# Side-chain substitutions in a nanobody against a DUF4313 protein

The target is a DUF4313 domain-containing protein from Oscillibacter.

Target sequence: MKKQWTNFPGLHDEHIVSLHKEAYLNNQRLAVEVVAHEGGAEVPYALVTRNFSDEPISGPACSFFDSNNYGYILEWMLREGICTLTGNFVASGYCVYPEVEFDLALLQEGDAGSRAAPALAVLAGQDMLPPG

Starting nanobody, numbered sequentially along the chain: QVQLVESGGGLVQPGGSLRLSCVASGFTLSGSDMNWFRQAPGKEREFVAGVWSYEGATYYADSVKGRFTVSRDDAKNTVYLQMNSLKPEDTGVYYCKRHDVYTGEDLWGQGTQVTVSS

Predicted structure:
């Protein structure tokens, strides 16, 4: 049975969300997207990961979290046991991005990696490939 | 008034210790990631140490691990940086920064000078 949540803090009450795993095109690192369910449709809400390609990652279930934009989502995910802090982080500019390890059993497969990569780069403003 | 005020800086000999304080006014530390940054003359601000809002997990730049300890006291609305085994390269202005995890807004203090010199 696919995991869904009704207590997500970023939406009005009664919204159902699921978490979808994707892969960054350039290095196949884990990307995680929050997807809202509205009227039977899946609507992307937030890409919560960042792809700092020059920084080492602890393993395939790990990713840097975009706590600069989605700190409240990180707190929710930690509280729900969706991920844990690895103790690693990246300081970039004046922002600090923790590395987390996701419980992959709680993530669903996302759409094709190409959709994830372009949309993720645009939404997150990461160093990887802003839209042309 | 929403502000952060650092204190505890000063002149200290190499190998000495200092404890910096960062007192928050106009908001509570709950829901905030708190960081210390420093800036040496002619250099950009660099991350030193921080404490996440969730469960108070701490993290440190490699250059200060084992020598510095960050902590927070939510009852006193204060973040501390205990600096031990100070080196001349630790000299700089130390800034406290709050990142509001709900709004994404950052707040900086005015800084406190730390000088490590023989």
């Amino acid at each position: 049975m696919k995991k869904q949540w009704t207590n997500f803090p970023g939406l009005h009450d009664e919204h159902i969300v699921s978490l979808h795993k994707e892969a960054y095109l350039n290095n196949q690192r884990l990307a995680v997207e929050v997807v809202a369910h509205e009227g039977g449709a899946e609507v992307p809400y937030a890409l919560v990961t960042r792809n700092f390609s020059d920084e080492p990652i602890s393993g395939p279930a790990c990713s840097f979290f975009d706590s600069n934009n989605y700190g409240y989502i990180l707190e929710w995910m930690l509280r729900e046991g969706i991920c844990t802090l690895t103790g690693n982080f990246v300081a970039s500019g004046y922002c600090v991005y923790p590395e987390v390890e996701f419980d992959l059993a709680l993530l669903q497969e996302g759409d094709a990696g190409s959709r994830a990569a372009p949309a993720l780069a645009v939404l997150a403003g990461q160093d990887m490939l802003p839209p042309g | 008034q929403v502000q952060l005020v650092e204190s505890g800086g000063g002149l200290v000999q190499p190998g000495g210790s200092l404890r910096l304080s960062c007192v928050a006014s106009g908001f509570t530390l709950s829901g905030s990631d708190m960081n210390w940054f420093r800036q040496a003359p002619g250099k950009e601000r660099e991350f030193v140490a921080g404490v996440w809002s969730y469960e108070g997990a701490t993290y440190y730049a490699d250059s200060v691990k084992g020598r510095f300890t960050v902590s927070r006291d939510d009852a006193k609305n204060t973040v501390y940086l205990q600096m031990n085994s100070l080196k001349p390269e630790d000299t700089g202005v130390y800034y406290c920064k709050r990142h509001d995890v709900y709004t994404g807004e950052d707040l900086w203090g005015q800084g406190t000078q730390v000088t490590v010199s023989s």

All structures and binding outcomes here are computed predictions, not measurements.

1. Y54I/Y59D/V101Q is predicted to be strongly deleterious. In the starting design, CDR2 Tyr54 lies against target Leu78 and Arg79, Tyr59 against Phe89 and Val96, and CDR3 Val101 against Gly71. The mutant has no reliable modelled pose. Putting polar groups at two packing sites is a plausible cause, but the substitutions cannot be separated. The start remains the incumbent, the best design so far.

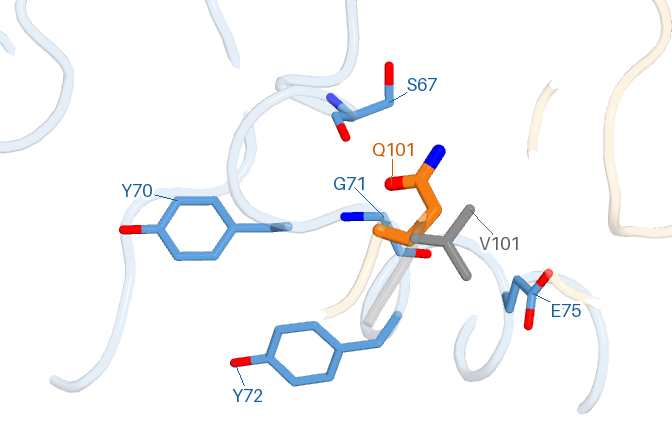
V101Q overlaid on the starting pose near target Gly71, Tyr72 and Glu75, with the old side chain gray, the new one orange and the target blue. Here and below, any dashes link polar atoms that lie close in one sampled model; the text follows the consensus of the predictions, so the two can differ.

2. Y54F/V101I is predicted to bind better. Binder Phe54 keeps target Leu78 and Arg79 and adds Glu75. Binder Ile101 retains its backbone hydrogen bond with Tyr72, and its extra carbon extends the packing from Gly71 to Tyr72 and Glu75. Fuller nonpolar coverage of this helix may explain the gain. This mutant becomes the incumbent.

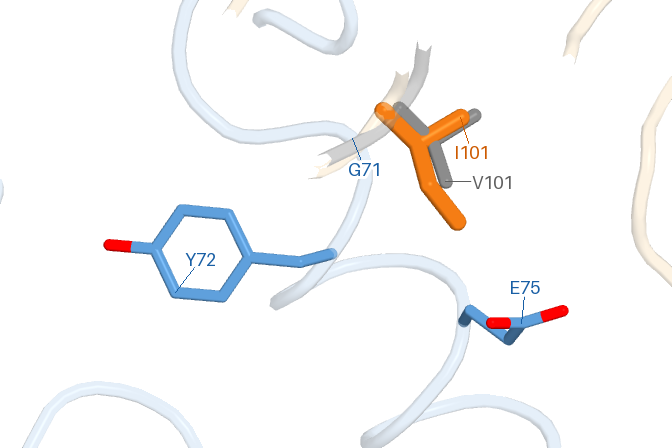
V101I beside target Gly71, Tyr72 and Glu75.

3. G104F is predicted to diminish binding. CDR3 Gly104 only grazes target Asn68, whereas phenylalanine rests on Asn69 and Tyr72, and binder Tyr102 gains a hydrogen bond to Glu75. These added contacts do not explain the decline, and glycine stays.

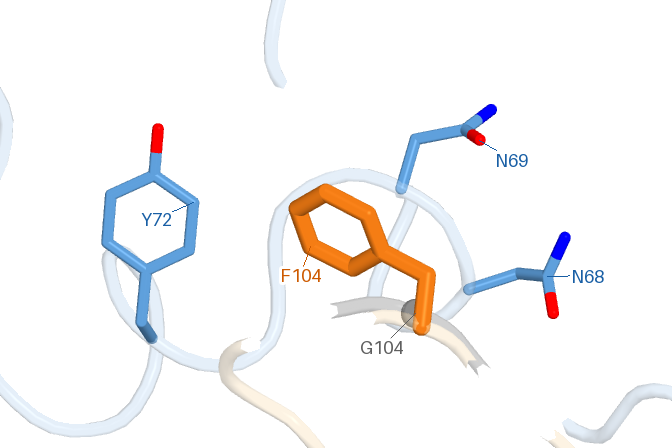
G104F with target Asn68, Asn69 and Tyr72.

4. For K97G, predicted affinity is lower. Lys97 in CDR3 hydrogen-bonds to the backbone of target Tyr94, a loop residue that the binder's framework also contacts. Glycine has no side chain to offer, so the lost bond is the likely cost. Lysine is kept.

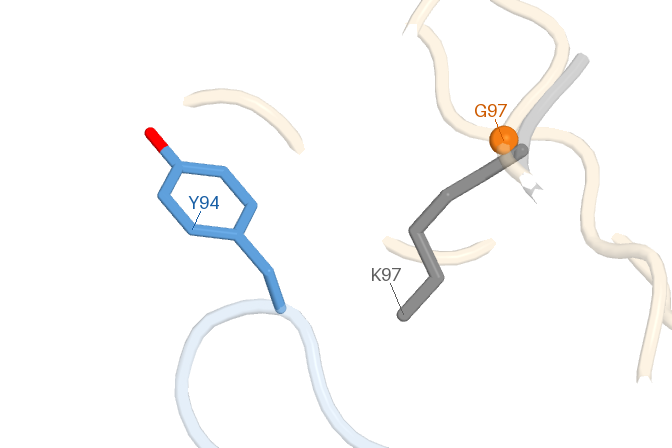
K97G near target Tyr94.

5. F54W/A57I/Y59D is predicted to bind far worse. In the incumbent's CDR2, Phe54 covers target Glu75, Leu78 and Arg79, Ala57 brushes Leu85, and Tyr59 meets Gly87 and Phe89. No dependable pose emerges for the mutant, which is dropped. It shares Asp59 with mutant 1, although crowding by the two larger residues could also matter.

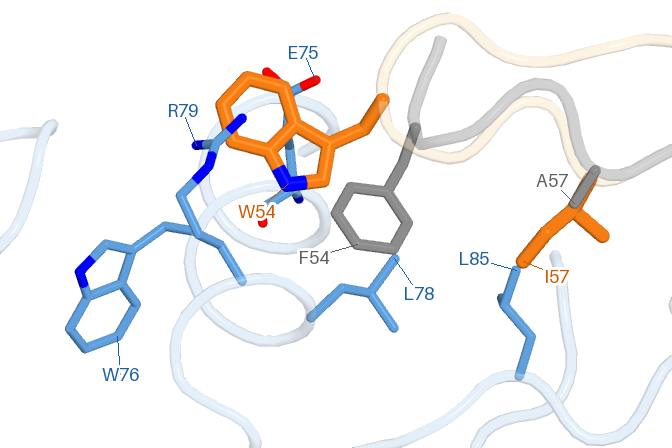
F54W and A57I overlaid on the incumbent's pose near target Glu75, Leu78, Arg79 and Leu85.

6. F54Y/Y59E/G104A is predicted to diminish binding sharply, and the incumbent stands. The mutant's placement is too uncertain to assign contacts. Binder Tyr54 was accommodated in the start and Ala104 adds only a methyl group, so suspicion falls on Glu59, which replaces the ring beside target Phe89 with a charge.

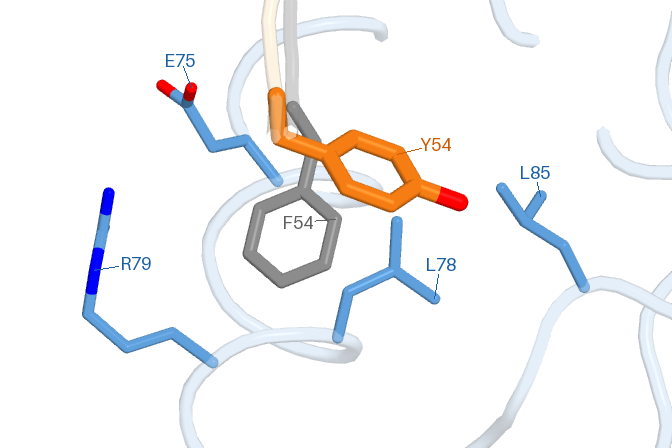
F54Y overlaid on the incumbent's pose near target Glu75, Leu78 and Arg79.

7. S53H/Y59F is predicted to be neutral. In CDR2, His53 packs against target Glu75 where serine made a hydrogen bond, and Phe59 keeps Phe89 while exchanging Gly87 for Pro98. Binder Tyr102 gains a hydrogen bond to Glu75, and Phe54 loses Arg79. Gains and losses may cancel, and neither substitution is adopted.

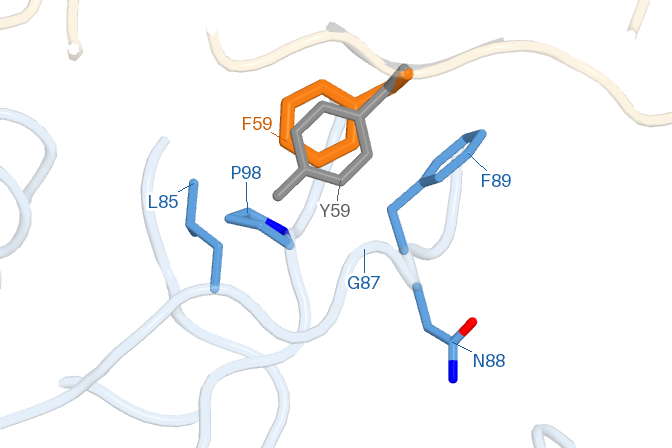
Y59F with target Gly87, Phe89 and Pro98.

8. With Y59S/G104Y, predicted affinity is much lower. Serine removes the binder ring that meets target Gly87 and Phe89, while tyrosine adds bulk near Asn68, where phenylalanine was already unfavorable. Either could account for the lack of a credible pose. The incumbent is unchanged.

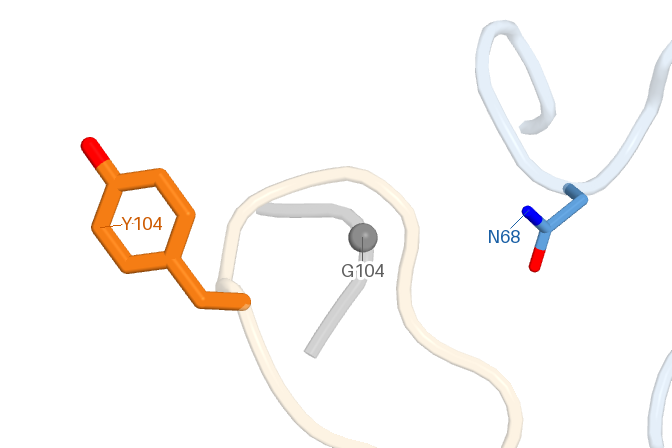
G104Y overlaid on the incumbent's pose near target Asn68.

9. W52F/F54Y/I101N is predicted to be strongly deleterious. CDR2 residue 52 moves from target Val96 and Pro98 to Leu74 and Leu78, and binder Tyr54 loses Glu75. Binder Asn101 keeps the backbone bond with Tyr72 and adds a hydrogen bond to Glu75, but no longer packs against Tyr72. The new bond apparently cannot offset the disturbed packing, and the mutant is discarded.

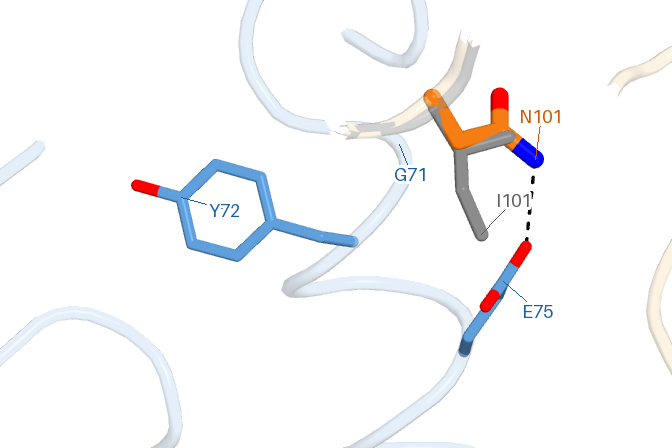
I101N beside target Gly71, Tyr72 and Glu75.

10. G104K is predicted to boost binding. The binder's glancing contact with target Asn68 gives way to lysine packing against Asn69. Phenylalanine reached Asn69 too, so that contact alone is not the explanation. A flexible, charged chain may suit this polar spot better than a rigid ring. Lys104 joins the incumbent.

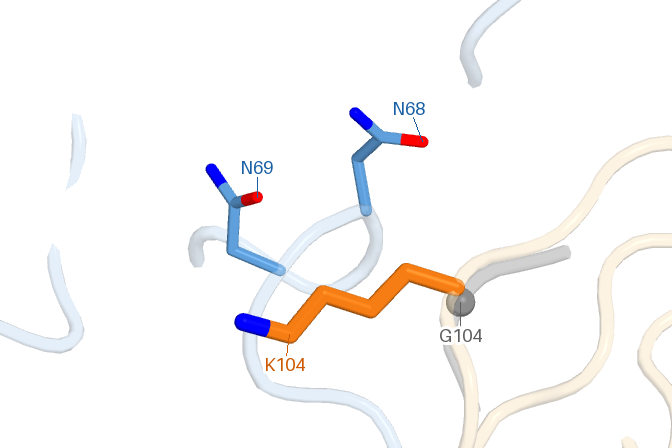
G104K with target Asn68 and Asn69.

11. S53H/E55Q is predicted to bind worse. Binder Ser53 touches target Glu75 only lightly in this comparison, and histidine merely skims Gly71 and Glu75. CDR2 residue 55 makes no lasting contact either way. The cost may be indirect, since binder Ile101 loses packing with Tyr72 and Glu75, and Tyr59 loses Val96. Neither substitution is kept.

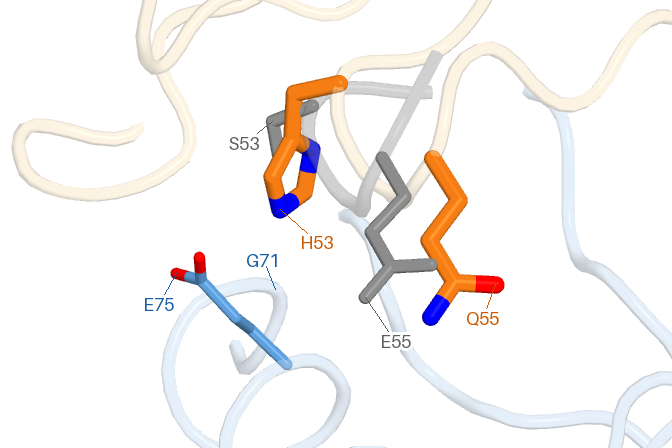
S53H and E55Q, with target Gly71 and Glu75.

12. M34Y/W52L/E105I is predicted to be beneficial. Binder Trp52 lay on target Val96 and Pro98, whereas the smaller leucine meets Leu85. Binder Tyr59 gives up Val96 and picks up Gly87 and Pro98, suggesting that CDR2 settles differently on the strands. Residues 34 (CDR1) and 105 (CDR3) have no persistent target contact before or after, but indirect contributions cannot be excluded. All three enter the incumbent.

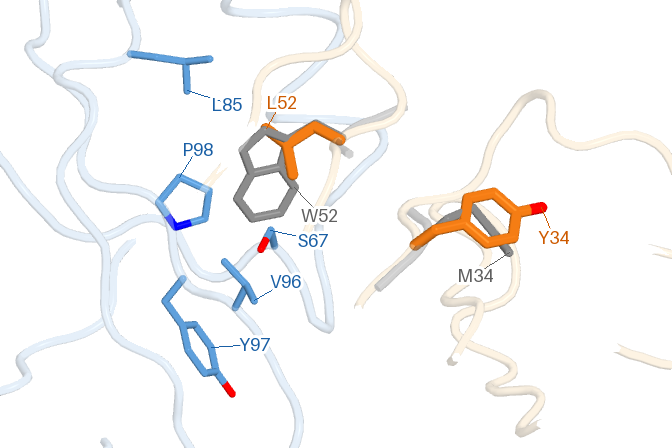
W52L and M34Y, with target Leu85, Val96 and Pro98.

13. Predicted affinity is far lower for S53D/Y59V/I101T, which yields no trustworthy pose and is set aside. Aspartate replaces a hydrogen-bond partner of target Glu75 with a like charge, valine removes the ring over Gly87, Phe89 and Pro98, and threonine puts a smaller, polar group against the helix. Any of these could contribute.

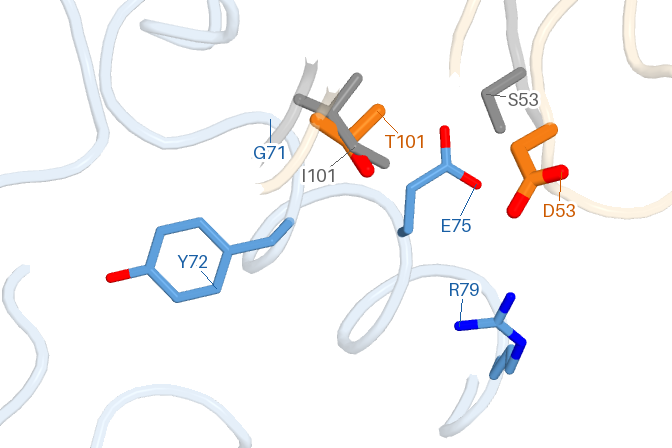
I101T and S53D overlaid on the incumbent's pose near target Gly71, Tyr72, Glu75 and Arg79.

14. Y59F is predicted to leave binding about the same. Phenylalanine contacts target Gly87, Phe89 and Pro98 just as tyrosine does. This single substitution suggests that the ring does the work and the hydroxyl is dispensable. The incumbent keeps Tyr59.

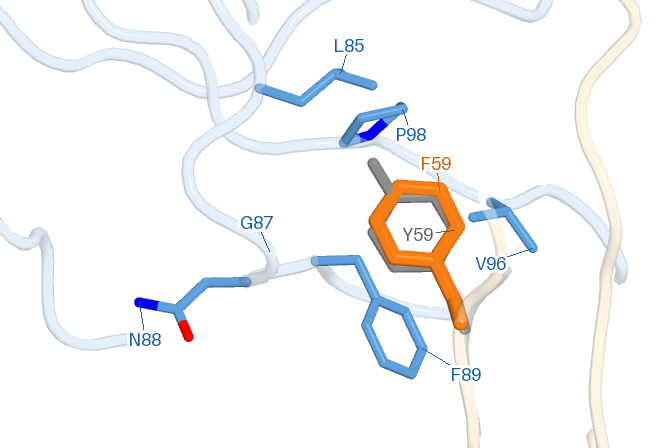
Y59F with target Gly87, Phe89 and Pro98.

15. N35D/Y59W is predicted to diminish binding greatly. CDR1 Asn35 sits in faint contact with target Val96, so aspartate brings a charge near a nonpolar residue. Tryptophan may also be too large for the site that binder Tyr59 fills. With no reliable pose, these possibilities stay unresolved, and the incumbent holds.

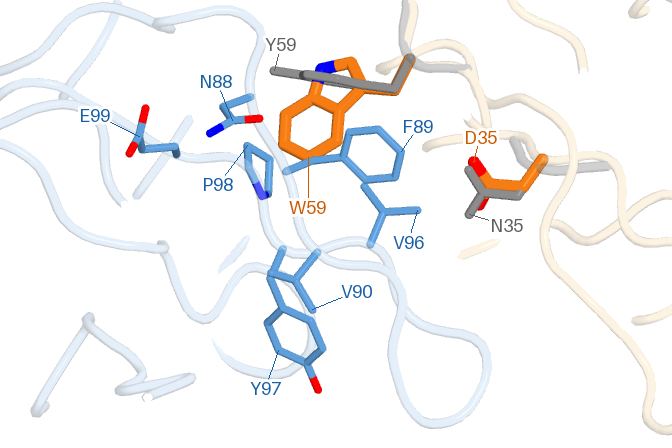
Y59W and N35D overlaid on the incumbent's pose near target Phe89, Val96 and Pro98.

16. S53K/F54V/H99S is predicted to be deleterious. Binder Lys53 turns the hydrogen bond with target Glu75 into a salt bridge, while Val54 keeps Leu78 but trades Arg79 for Glu75. CDR3 Ser99 loses both the packing and the hydrogen bond that histidine made with Asn68. Binder Leu52 also leaves Leu85, and Tyr59 leaves Pro98. These losses seem to outweigh the salt bridge, and nothing is carried forward.

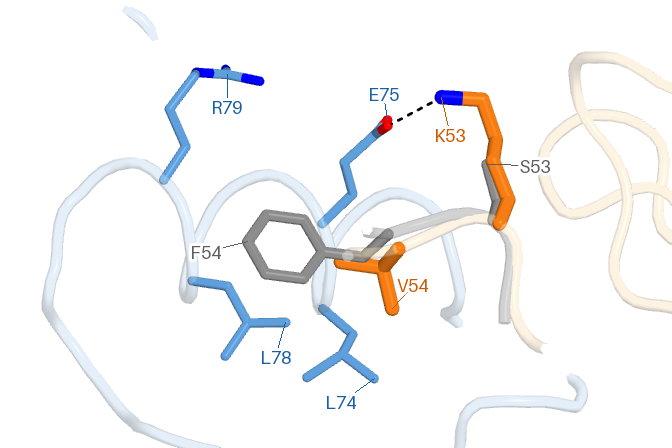
F54V and S53K with target Glu75, Leu78 and Arg79.

17. I101D is predicted to bind far worse. Aspartate still contacts target Gly71 and Tyr72, but the backbone bond with Tyr72 is gone and its carboxylate sits close to Glu75. Charge repulsion is a likely cause, and a new hydrogen bond from binder Lys104 to the Asn69 backbone does not compensate. Isoleucine stays.

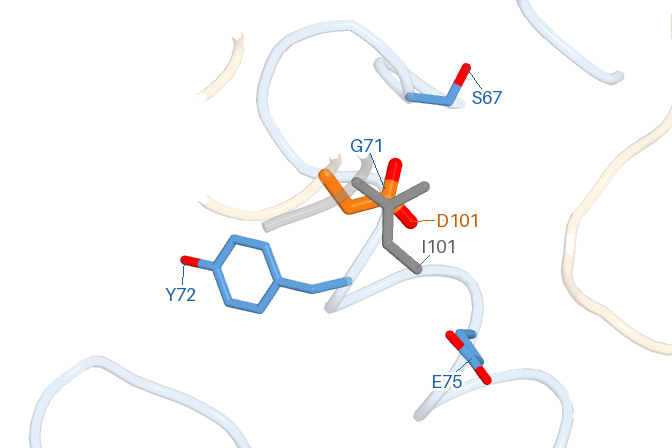
I101D beside target Gly71, Tyr72 and Glu75.

The best design overall is mutant 12, which carries M34Y/W52L/Y54F/V101I/G104K/E105I relative to the start. It is predicted to bind far better than the start, with a confidently modelled interface.

Final sequence: QVQLVESGGGLVQPGGSLRLSCVASGFTLSGSDYNWFRQAPGKEREFVAGVLSFEGATYYADSVKGRFTVSRDDAKNTVYLQMNSLKPEDTGVYYCKRHDIYTKIDLWGQGTQVTVSS

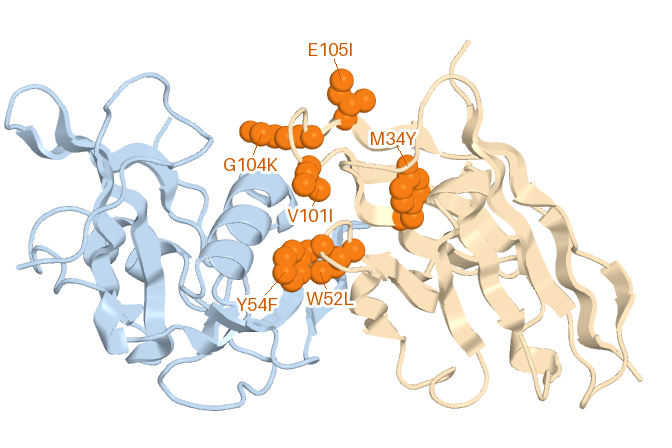
The final complex, with the target pale blue, the binder pale orange and side chains that differ from the start as orange spheres.

Along the target's helical surface, the predictions favor nonpolar packing supported by hydrogen bonds. Binder Ile101 covers Gly71, Tyr72 and Glu75, Phe54 covers Leu78 and Arg79, and Tyr102 rests on Tyr72. Binder Ser53 bonds to Glu75 and His99 to the Asn68 backbone. At position 104, beside Asn69, lysine is preferred to glycine or phenylalanine.

On the target's strands and loops, the predictions favor tyrosine or phenylalanine at binder position 59, against Gly87, Phe89 and Pro98. Binder Leu52 meets Leu85, though its benefit appears only in combination, and framework Phe47 covers Phe89, Ala91 and Val96. Target Tyr94 is held by framework Phe37, Arg45 and Trp108, with Lys97 bonding to its backbone.

The clearest things to avoid are an acidic residue at binder position 101, next to target Glu75, and removal of the Lys97 side chain. Every mutant with aspartate, glutamate, serine, valine or tryptophan at position 59 also lacks a reliable pose. Each carries other substitutions, but the pattern argues for keeping a single six-membered aromatic ring there.